# Fitting a Minibinder to a Bacterial DUF4087 Protein

The surface covered by this binder lay on a bacterial DUF4087 domain-containing protein, where several loops met a set of strands and a helix near the C-terminus. Aromatic and aliphatic side chains were interspersed there with threonines, asparagines and a glutamate.

Target sequence: MATSRPTAPQPPVQPQSPPQPIAQTSTSFETRCGWFSNPTPGNISLYDADREWIIGVQGGHQVATDWDWPNFAPDQWVVTNVGSYGYGCACMDVRTNPATGTINDIRNVRAQAIAICQQDPALNRWANLFP

Starting sequence of the 84-residue minibinder: RIYYDIDLEVKDGKVYHISIRGNKDGGPDDLYFIVFKRLEKNEFKKYSKHVLKMILHQMKRYLPDDPELFEKFKKVVEKILKSL

All structures and binding outcomes described here were predicted by computation, and none was measured.

The starting binder met the target through its first helix. Binder Tyr47 and Val51 rested against the target loop that included Val79, Thr80 and Asn81. Binder His50 and Met54 occupied a largely hydrophobic patch around target Phe130, while binder His57 and Arg61 made polar contacts with target Glu52. Every mutation was in the binder, and each variant was built from and compared with the working design, the best sequence found up to that point.

## 1. Asp29→Asn + Phe33→His + Met54→His

Carrying Asp29→Asn + Phe33→His + Met54→His, the binder was predicted to bind worse than the starting design. Positions 29 and 33, on its third strand, had made no consistent contact, whereas Met54 had nestled among target Pro39, Tyr47, Leu129 and Phe130. A polar imidazole probably suited those neighbours less well than a flexible, nonpolar methionine, although no reliable complex emerged to support this.

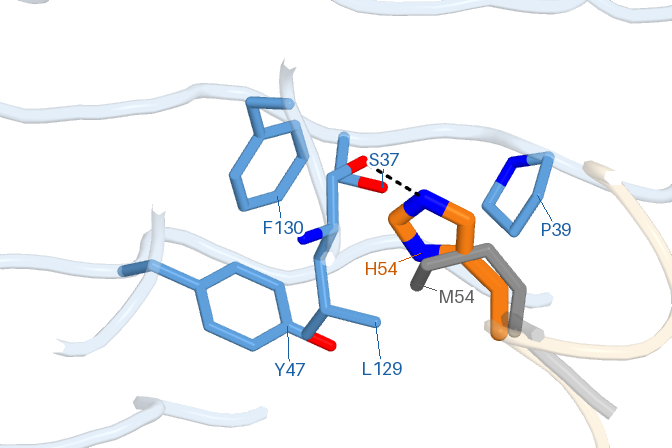
Met54→His is shown with target Pro39, Tyr47, Leu129 and Phe130, the old side chain in gray, the new in orange and target residues in blue. Dashes in these pictures mark polar contacts in a single prediction; the description keeps to bonds found in a majority of the models.

## 2. Leu31→Tyr + Lys53→Asn + Met54→Phe

The Leu31→Tyr + Lys53→Asn + Met54→Phe variant showed reduced predicted binding, and its placement was uncertain. Binder Leu31 had only grazed target Gln58, as binder Lys53 had grazed target Asn128 and Leu129. Phenylalanine kept position 54 hydrophobic, but its rigid ring may have fitted poorly where methionine could bend. The other mutations could also have contributed.

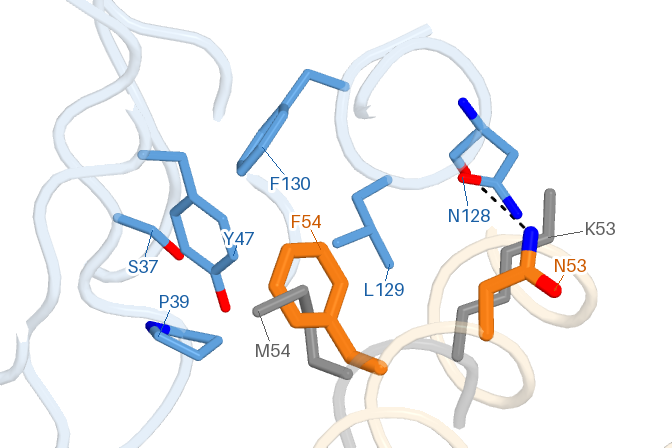
Met54→Phe and Lys53→Asn are shown with target Pro39, Tyr47, Asn128, Leu129 and Phe130.

## 3. Tyr47→Arg + Val51→Gln

With Tyr47→Arg + Val51→Gln, predicted binding improved, and this variant became the working design. Both original helix residues had simply leaned against the target. Arg47 kept the packing with target Val79 and Thr80 and added a hydrogen bond to the backbone of Asn81. Binder Gln51 formed hydrogen bonds to target Thr80 and the backbone of Pro39.

Loops often expose unpaired polar groups, so supplying partners for them plausibly explained the gain. Neither mutation was tested alone.

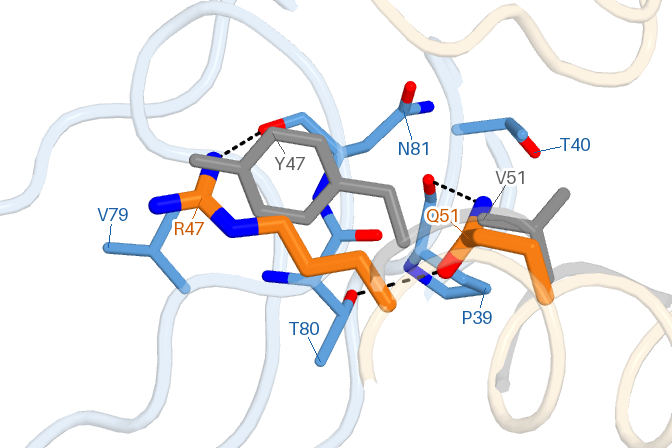
Tyr47→Arg and Val51→Gln are shown with target Pro39, Thr40, Val79, Thr80 and Asn81.

## 4. His50→Ser + Arg61→Lys

When His50→Ser + Arg61→Lys was present, the binder's hold was predicted to loosen. Ser50 preserved a hydrogen bond to the backbone of target Leu129 and touched Pro131, but gave up histidine's packing against target Thr80, Tyr87 and Phe130. Lys61 retained the salt bridge to target Glu52 while losing a hydrogen bond to Ser45 and contact with Ile54 and Val57. The larger original side chains apparently offered more than their polar groups alone.

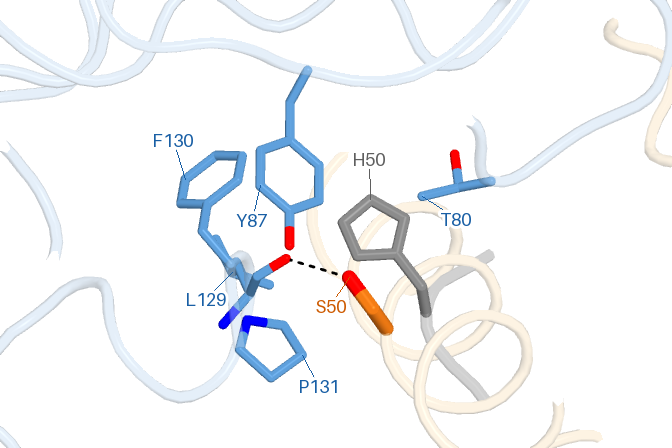
His50→Ser is shown with target Thr80, Tyr87, Leu129, Phe130 and Pro131.

## 5. Arg47→Met + Arg61→Leu

The Arg47→Met + Arg61→Leu variant was dropped, with far weaker predicted binding. No dependable complex was obtained, but neither hydrocarbon-rich replacement could reproduce arginine's polar interactions: the hydrogen bond from position 47 to target Asn81, and the salt bridge from position 61 to target Glu52. Either loss may have mattered.

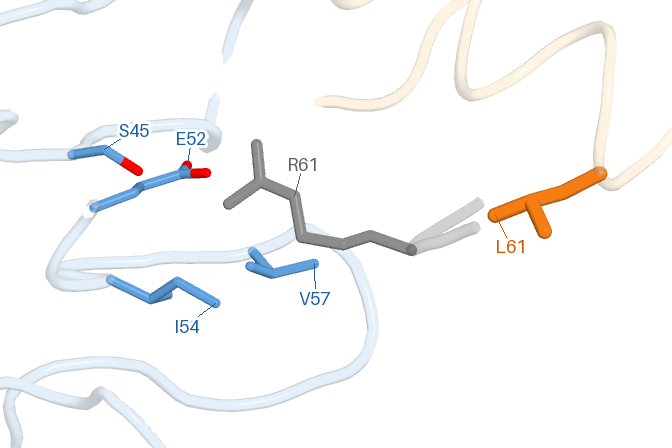
Arg61→Leu is overlaid on the earlier design's pose, beside target Ser45, Glu52, Ile54 and Val57.

## 6. Glu43→Phe + Arg47→His

Incorporating Glu43→Phe + Arg47→His sharply reduced predicted affinity and left the binding geometry unresolved. Binder Glu43 had only skimmed target Val79, so suspicion fell more on position 47. Histidine can form hydrogen bonds, but it may have been too short to reach the backbone of target Asn81.

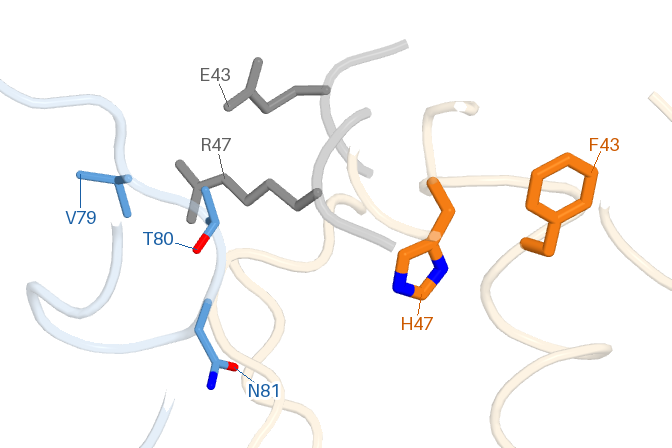
Arg47→His and Glu43→Phe are overlaid on the earlier design's pose, beside target Val79, Thr80 and Asn81.

## 7. Phe33→Ile + Arg47→Ala + Lys53→Val

Carrying Phe33→Ile + Arg47→Ala + Lys53→Val, the binder was expected to bind worse than the working design. Ile33 made no lasting contact, Ala47 scarcely reached target Asn81, and Val53 only brushed target Asn128 and Leu129.

The binder shifted, forming new hydrogen bonds to target Thr80 and Asn81. In doing so, its His50 left target Phe130 and its Gln51 left target Thr80. The rearrangement seemed to compensate only partly for the shortened side chains.

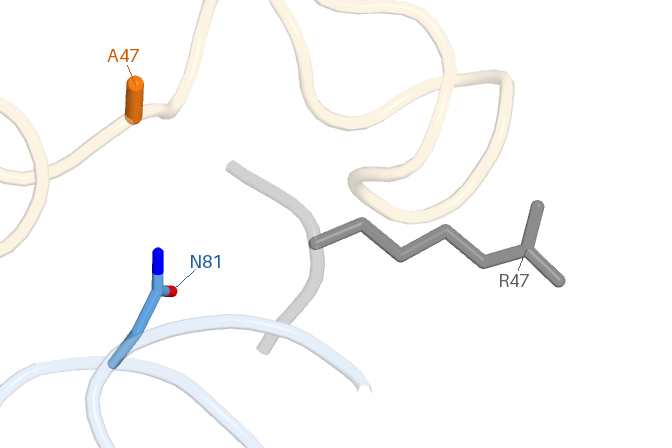
Arg47→Ala is shown near target Asn81, with the old binder overlaid on the new pose.

## 8. Val35→Tyr + Arg47→Lys + Lys53→Glu

The Val35→Tyr + Arg47→Lys + Lys53→Glu variant showed greatly reduced computed binding, with no trustworthy placement. Keeping a positive charge at position 47 was therefore insufficient in this combination. Lysine lacks arginine's broad hydrogen-bonding head, but Tyr35 might equally have crowded target Val82, or Glu53 disturbed the contact with target Asn128.

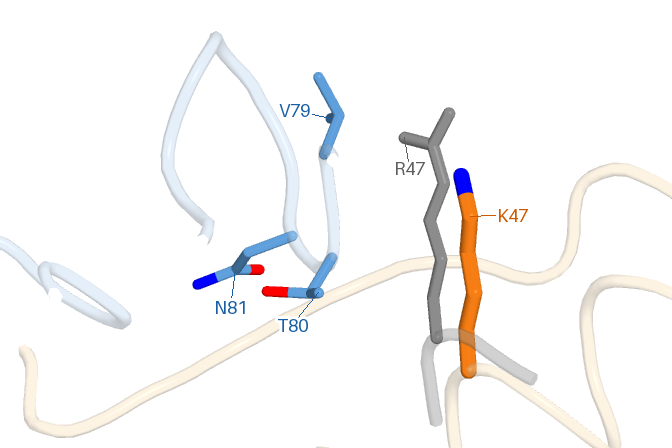
Arg47→Lys is shown with target Val79, Thr80 and Asn81.

## 9. Tyr32→Gln + Met54→His

With Tyr32→Gln + Met54→His, predicted binding deteriorated severely, and the complex could not be modelled with confidence. Binder Tyr32 had made only glancing contact with target Thr40, while Met54 had lain against target Pro39, Leu129 and Phe130. As in variant 1, histidine seemed a poor match for this nonpolar patch, though again it was not the only change.

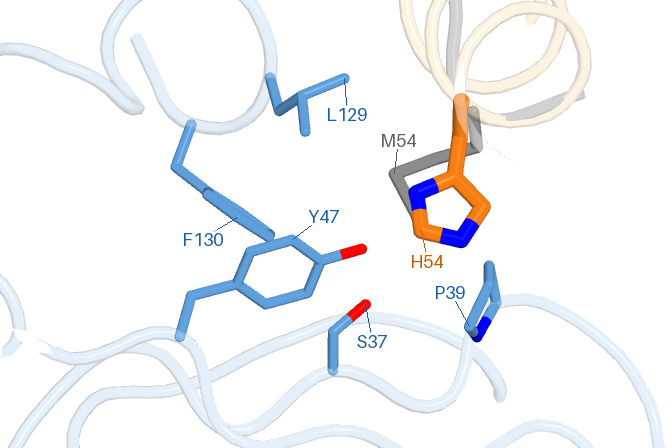
Met54→His is shown with target Ser37, Pro39, Tyr47, Leu129 and Phe130.

## 10. Pro28→Glu + Phe33→Arg + Val35→Ala

Once Pro28→Glu + Phe33→Arg + Val35→Ala was present, the binder's hold was predicted to tighten, and these mutations joined the working design. The third strand, previously in light contact, now engaged through its main chain. The backbone of Arg33 hydrogen-bonded to target Thr40 and Asn81. Ala35 still touched target Val82, but also paired with it backbone to backbone and bonded to Asn81. The backbone of binder Leu31 gained a bond to target Asn43, while Glu28 made no persistent contact.

Because these bonds used the binder's backbone, the mutations probably helped by letting the strand settle closer. A smaller side chain at 35 or the removal of proline could each have allowed that.

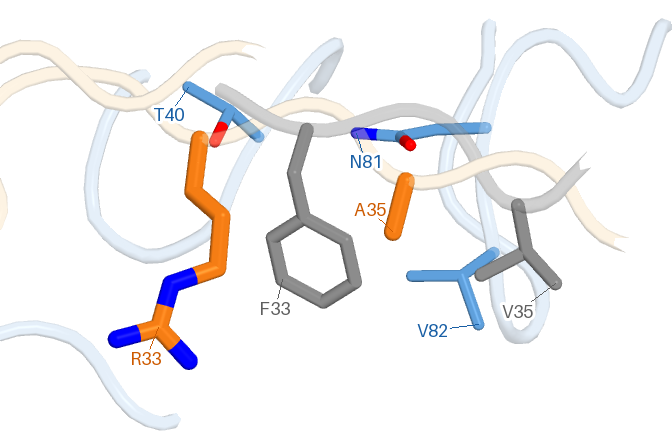
Phe33→Arg and Val35→Ala are shown with target Thr40, Asn81 and Val82, the old binder overlaid on the new pose.

## 11. Ala35→Leu + Arg47→Leu

The Ala35→Leu + Arg47→Leu variant was discarded, as it was predicted to bind far worse. Without a reliable structure, the cause could only be inferred. Leu47 had no side-chain donor for the backbone of target Asn81, and the bulk of Leu35 may have pushed the strand away from target Val82.

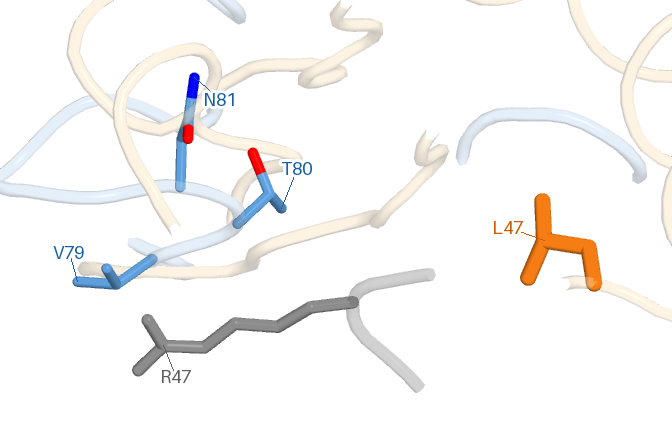
Arg47→Leu is overlaid on the earlier design's pose, beside target Val79, Thr80 and Asn81.

## 12. Arg33→His + Tyr62→Asn

Incorporating Arg33→His + Tyr62→Asn lowered predicted affinity. His33 lost the backbone hydrogen bonds to target Thr40 and Asn81, and the shorter Asn62 lost tyrosine's bond to target Asn43. Nearby, binder Tyr32 no longer rested on target Pro39 and Thr40, and binder Ala35 lost its backbone pairing with target Val82. The strand's contacts thus appeared to depend on one another.

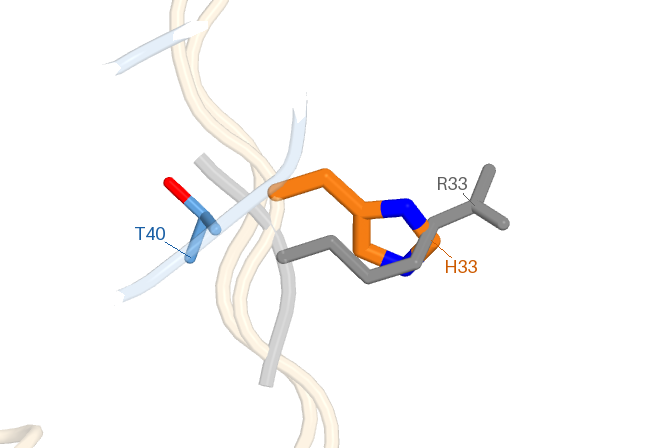
Arg33→His is shown with target Thr40.

## 13. Tyr32→Met + Gln51→Leu + Lys53→Glu

Carrying Tyr32→Met + Gln51→Leu + Lys53→Glu, the binder was predicted to bind much worse, and it found no convincing position on the target. Leucine could not supply the hydrogen bonds that Gln51 had made to target Pro39 and Thr80. The variant also removed the ring lying on target Pro39 and Thr40 and the lysine donor to target Asn128, so the causes could not be separated.

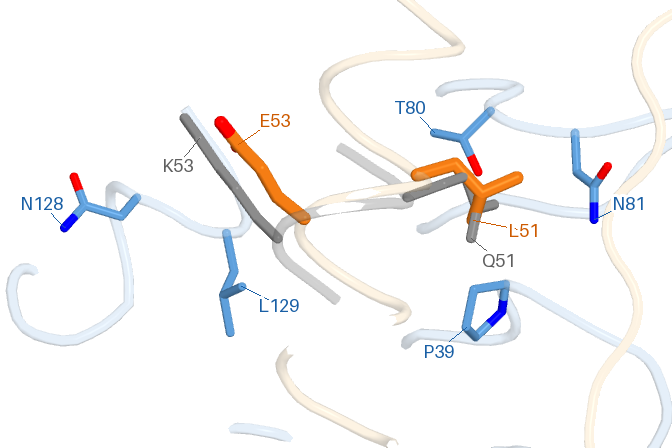
Gln51→Leu and Lys53→Glu are shown with target Pro39, Thr80, Asn81, Asn128 and Leu129.

## 14. Asp29→Leu + Asp30→Glu + Ile34→Val

The Asp29→Leu + Asp30→Glu + Ile34→Val variant showed improved predicted binding and became the working design. Leu29 gained a faint contact with target Gln58 and Gly59. Glu30 and Val34 merely brushed target Gln58 and Asn81, respectively, as their predecessors had. These contacts did not explain the gain. One possibility was that replacing aspartates, which are poor strand formers, steadied the third strand.

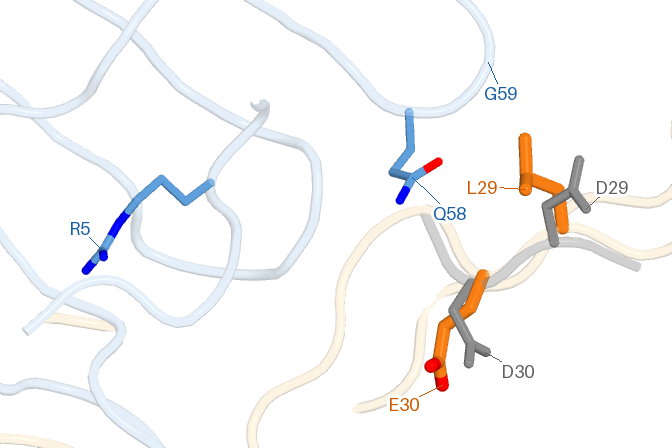
Asp29→Leu and Asp30→Glu are shown with target Arg5, Gln58 and Gly59.

## 15. Tyr32→Gly + Val34→Ala + Gln51→Glu

With Tyr32→Gly + Val34→Ala + Gln51→Glu, modelled binding fell steeply. Glu51 kept a hydrogen bond to target Thr80 but lost those to the backbones of Pro39 and Thr80, consistent with a carboxylate's inability to donate to carbonyl oxygens. Gly32 surrendered tyrosine's packing, and the strand lost backbone bonds to target Thr40 and Val82. Glycine and alanine may also have made the strand less stable.

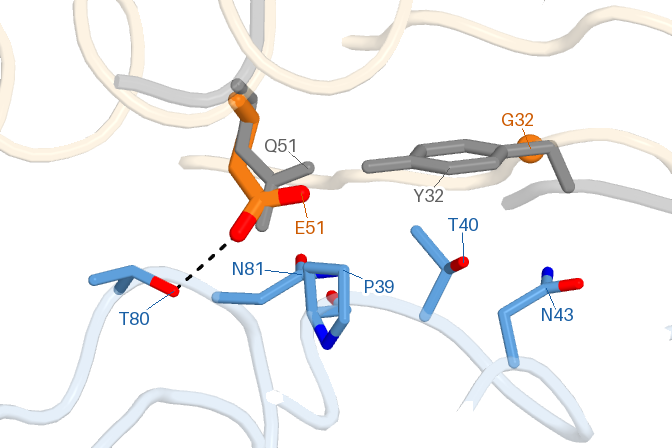
Gln51→Glu and Tyr32→Gly are shown with target Pro39, Thr40, Asn43, Thr80 and Asn81.

## 16. Leu31→Val + Gln58→Leu

When Leu31→Val + Gln58→Leu was present, the binder's hold was expected to loosen. Val31 preserved both the backbone bond to target Asn43 and the packing against target Gln58. The binder's own Gln58, however, had hydrogen-bonded to target Tyr47 and Glu52, which leucine hardly touched. That loss seemed the likelier cause, although packing against target Val57 and Val82 also disappeared.

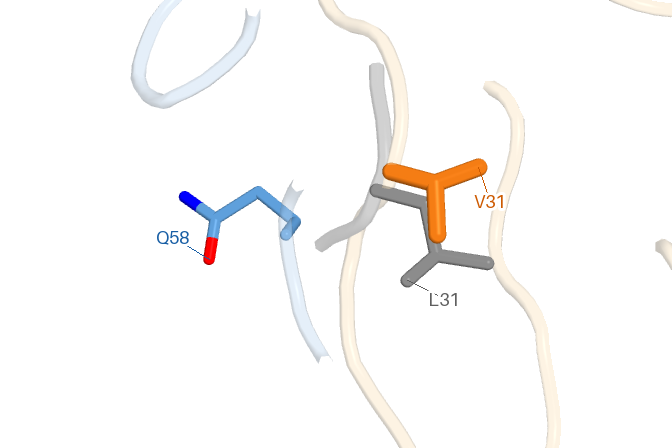
Leu31→Val is shown with target Gln58.

## The resulting design and what the target favored

Variant 14 was the best design overall, with a confidently modelled interface and far better predicted binding than the start. It carried Pro28→Glu + Asp29→Leu + Asp30→Glu + Phe33→Arg + Ile34→Val + Val35→Ala + Tyr47→Arg + Val51→Gln.

Final sequence: RIYYDIDLEVKDGKVYHISIRGNKDGGELELYRVAFKRLEKNEFKKRSKHQLKMILHQMKRYLPDDPELFEKFKKVVEKILKSL

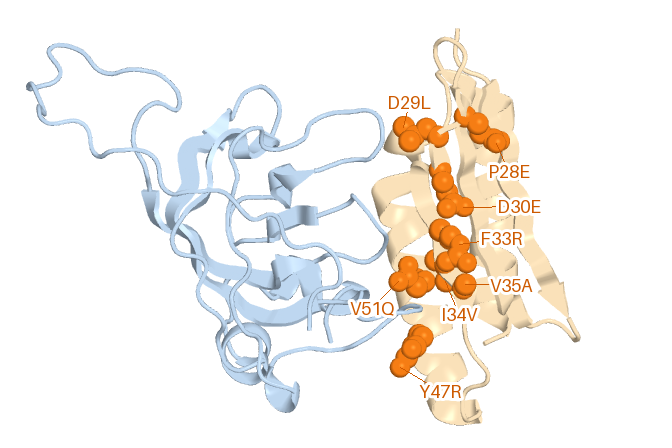
The whole final complex is shown with the target in pale blue, the binder in pale orange and the side chains that differ from the start as orange spheres.

The predictions favored a helix and a strand acting together, although the preferences at individual positions were inferred from grouped mutations. On the helix, they favored long hydrogen-bond donors, Arg47 and Gln51, facing the target loops around Pro39 and Thr80. Beside target Phe130, they favored the ring of binder His50 and the flexible, nonpolar Met54. Polar binder residues completed this face: Lys53 met target Asn128, Tyr62 met target Asn43, and His57, Gln58 and Arg61 converged on target Glu52.

On the strand, the predictions favored an aromatic Tyr32 over target Pro39 and Thr40, a small residue at 35, and a sequence that let the backbone at 31, 33 and 35 bond to the target's loops. They argued against replacing Arg47, putting a ring at 54, shrinking the side chains at 32, 50 or 61, adding bulk at 35, or exchanging the helix's hydrogen-bond donors for hydrophobic or acidic residues.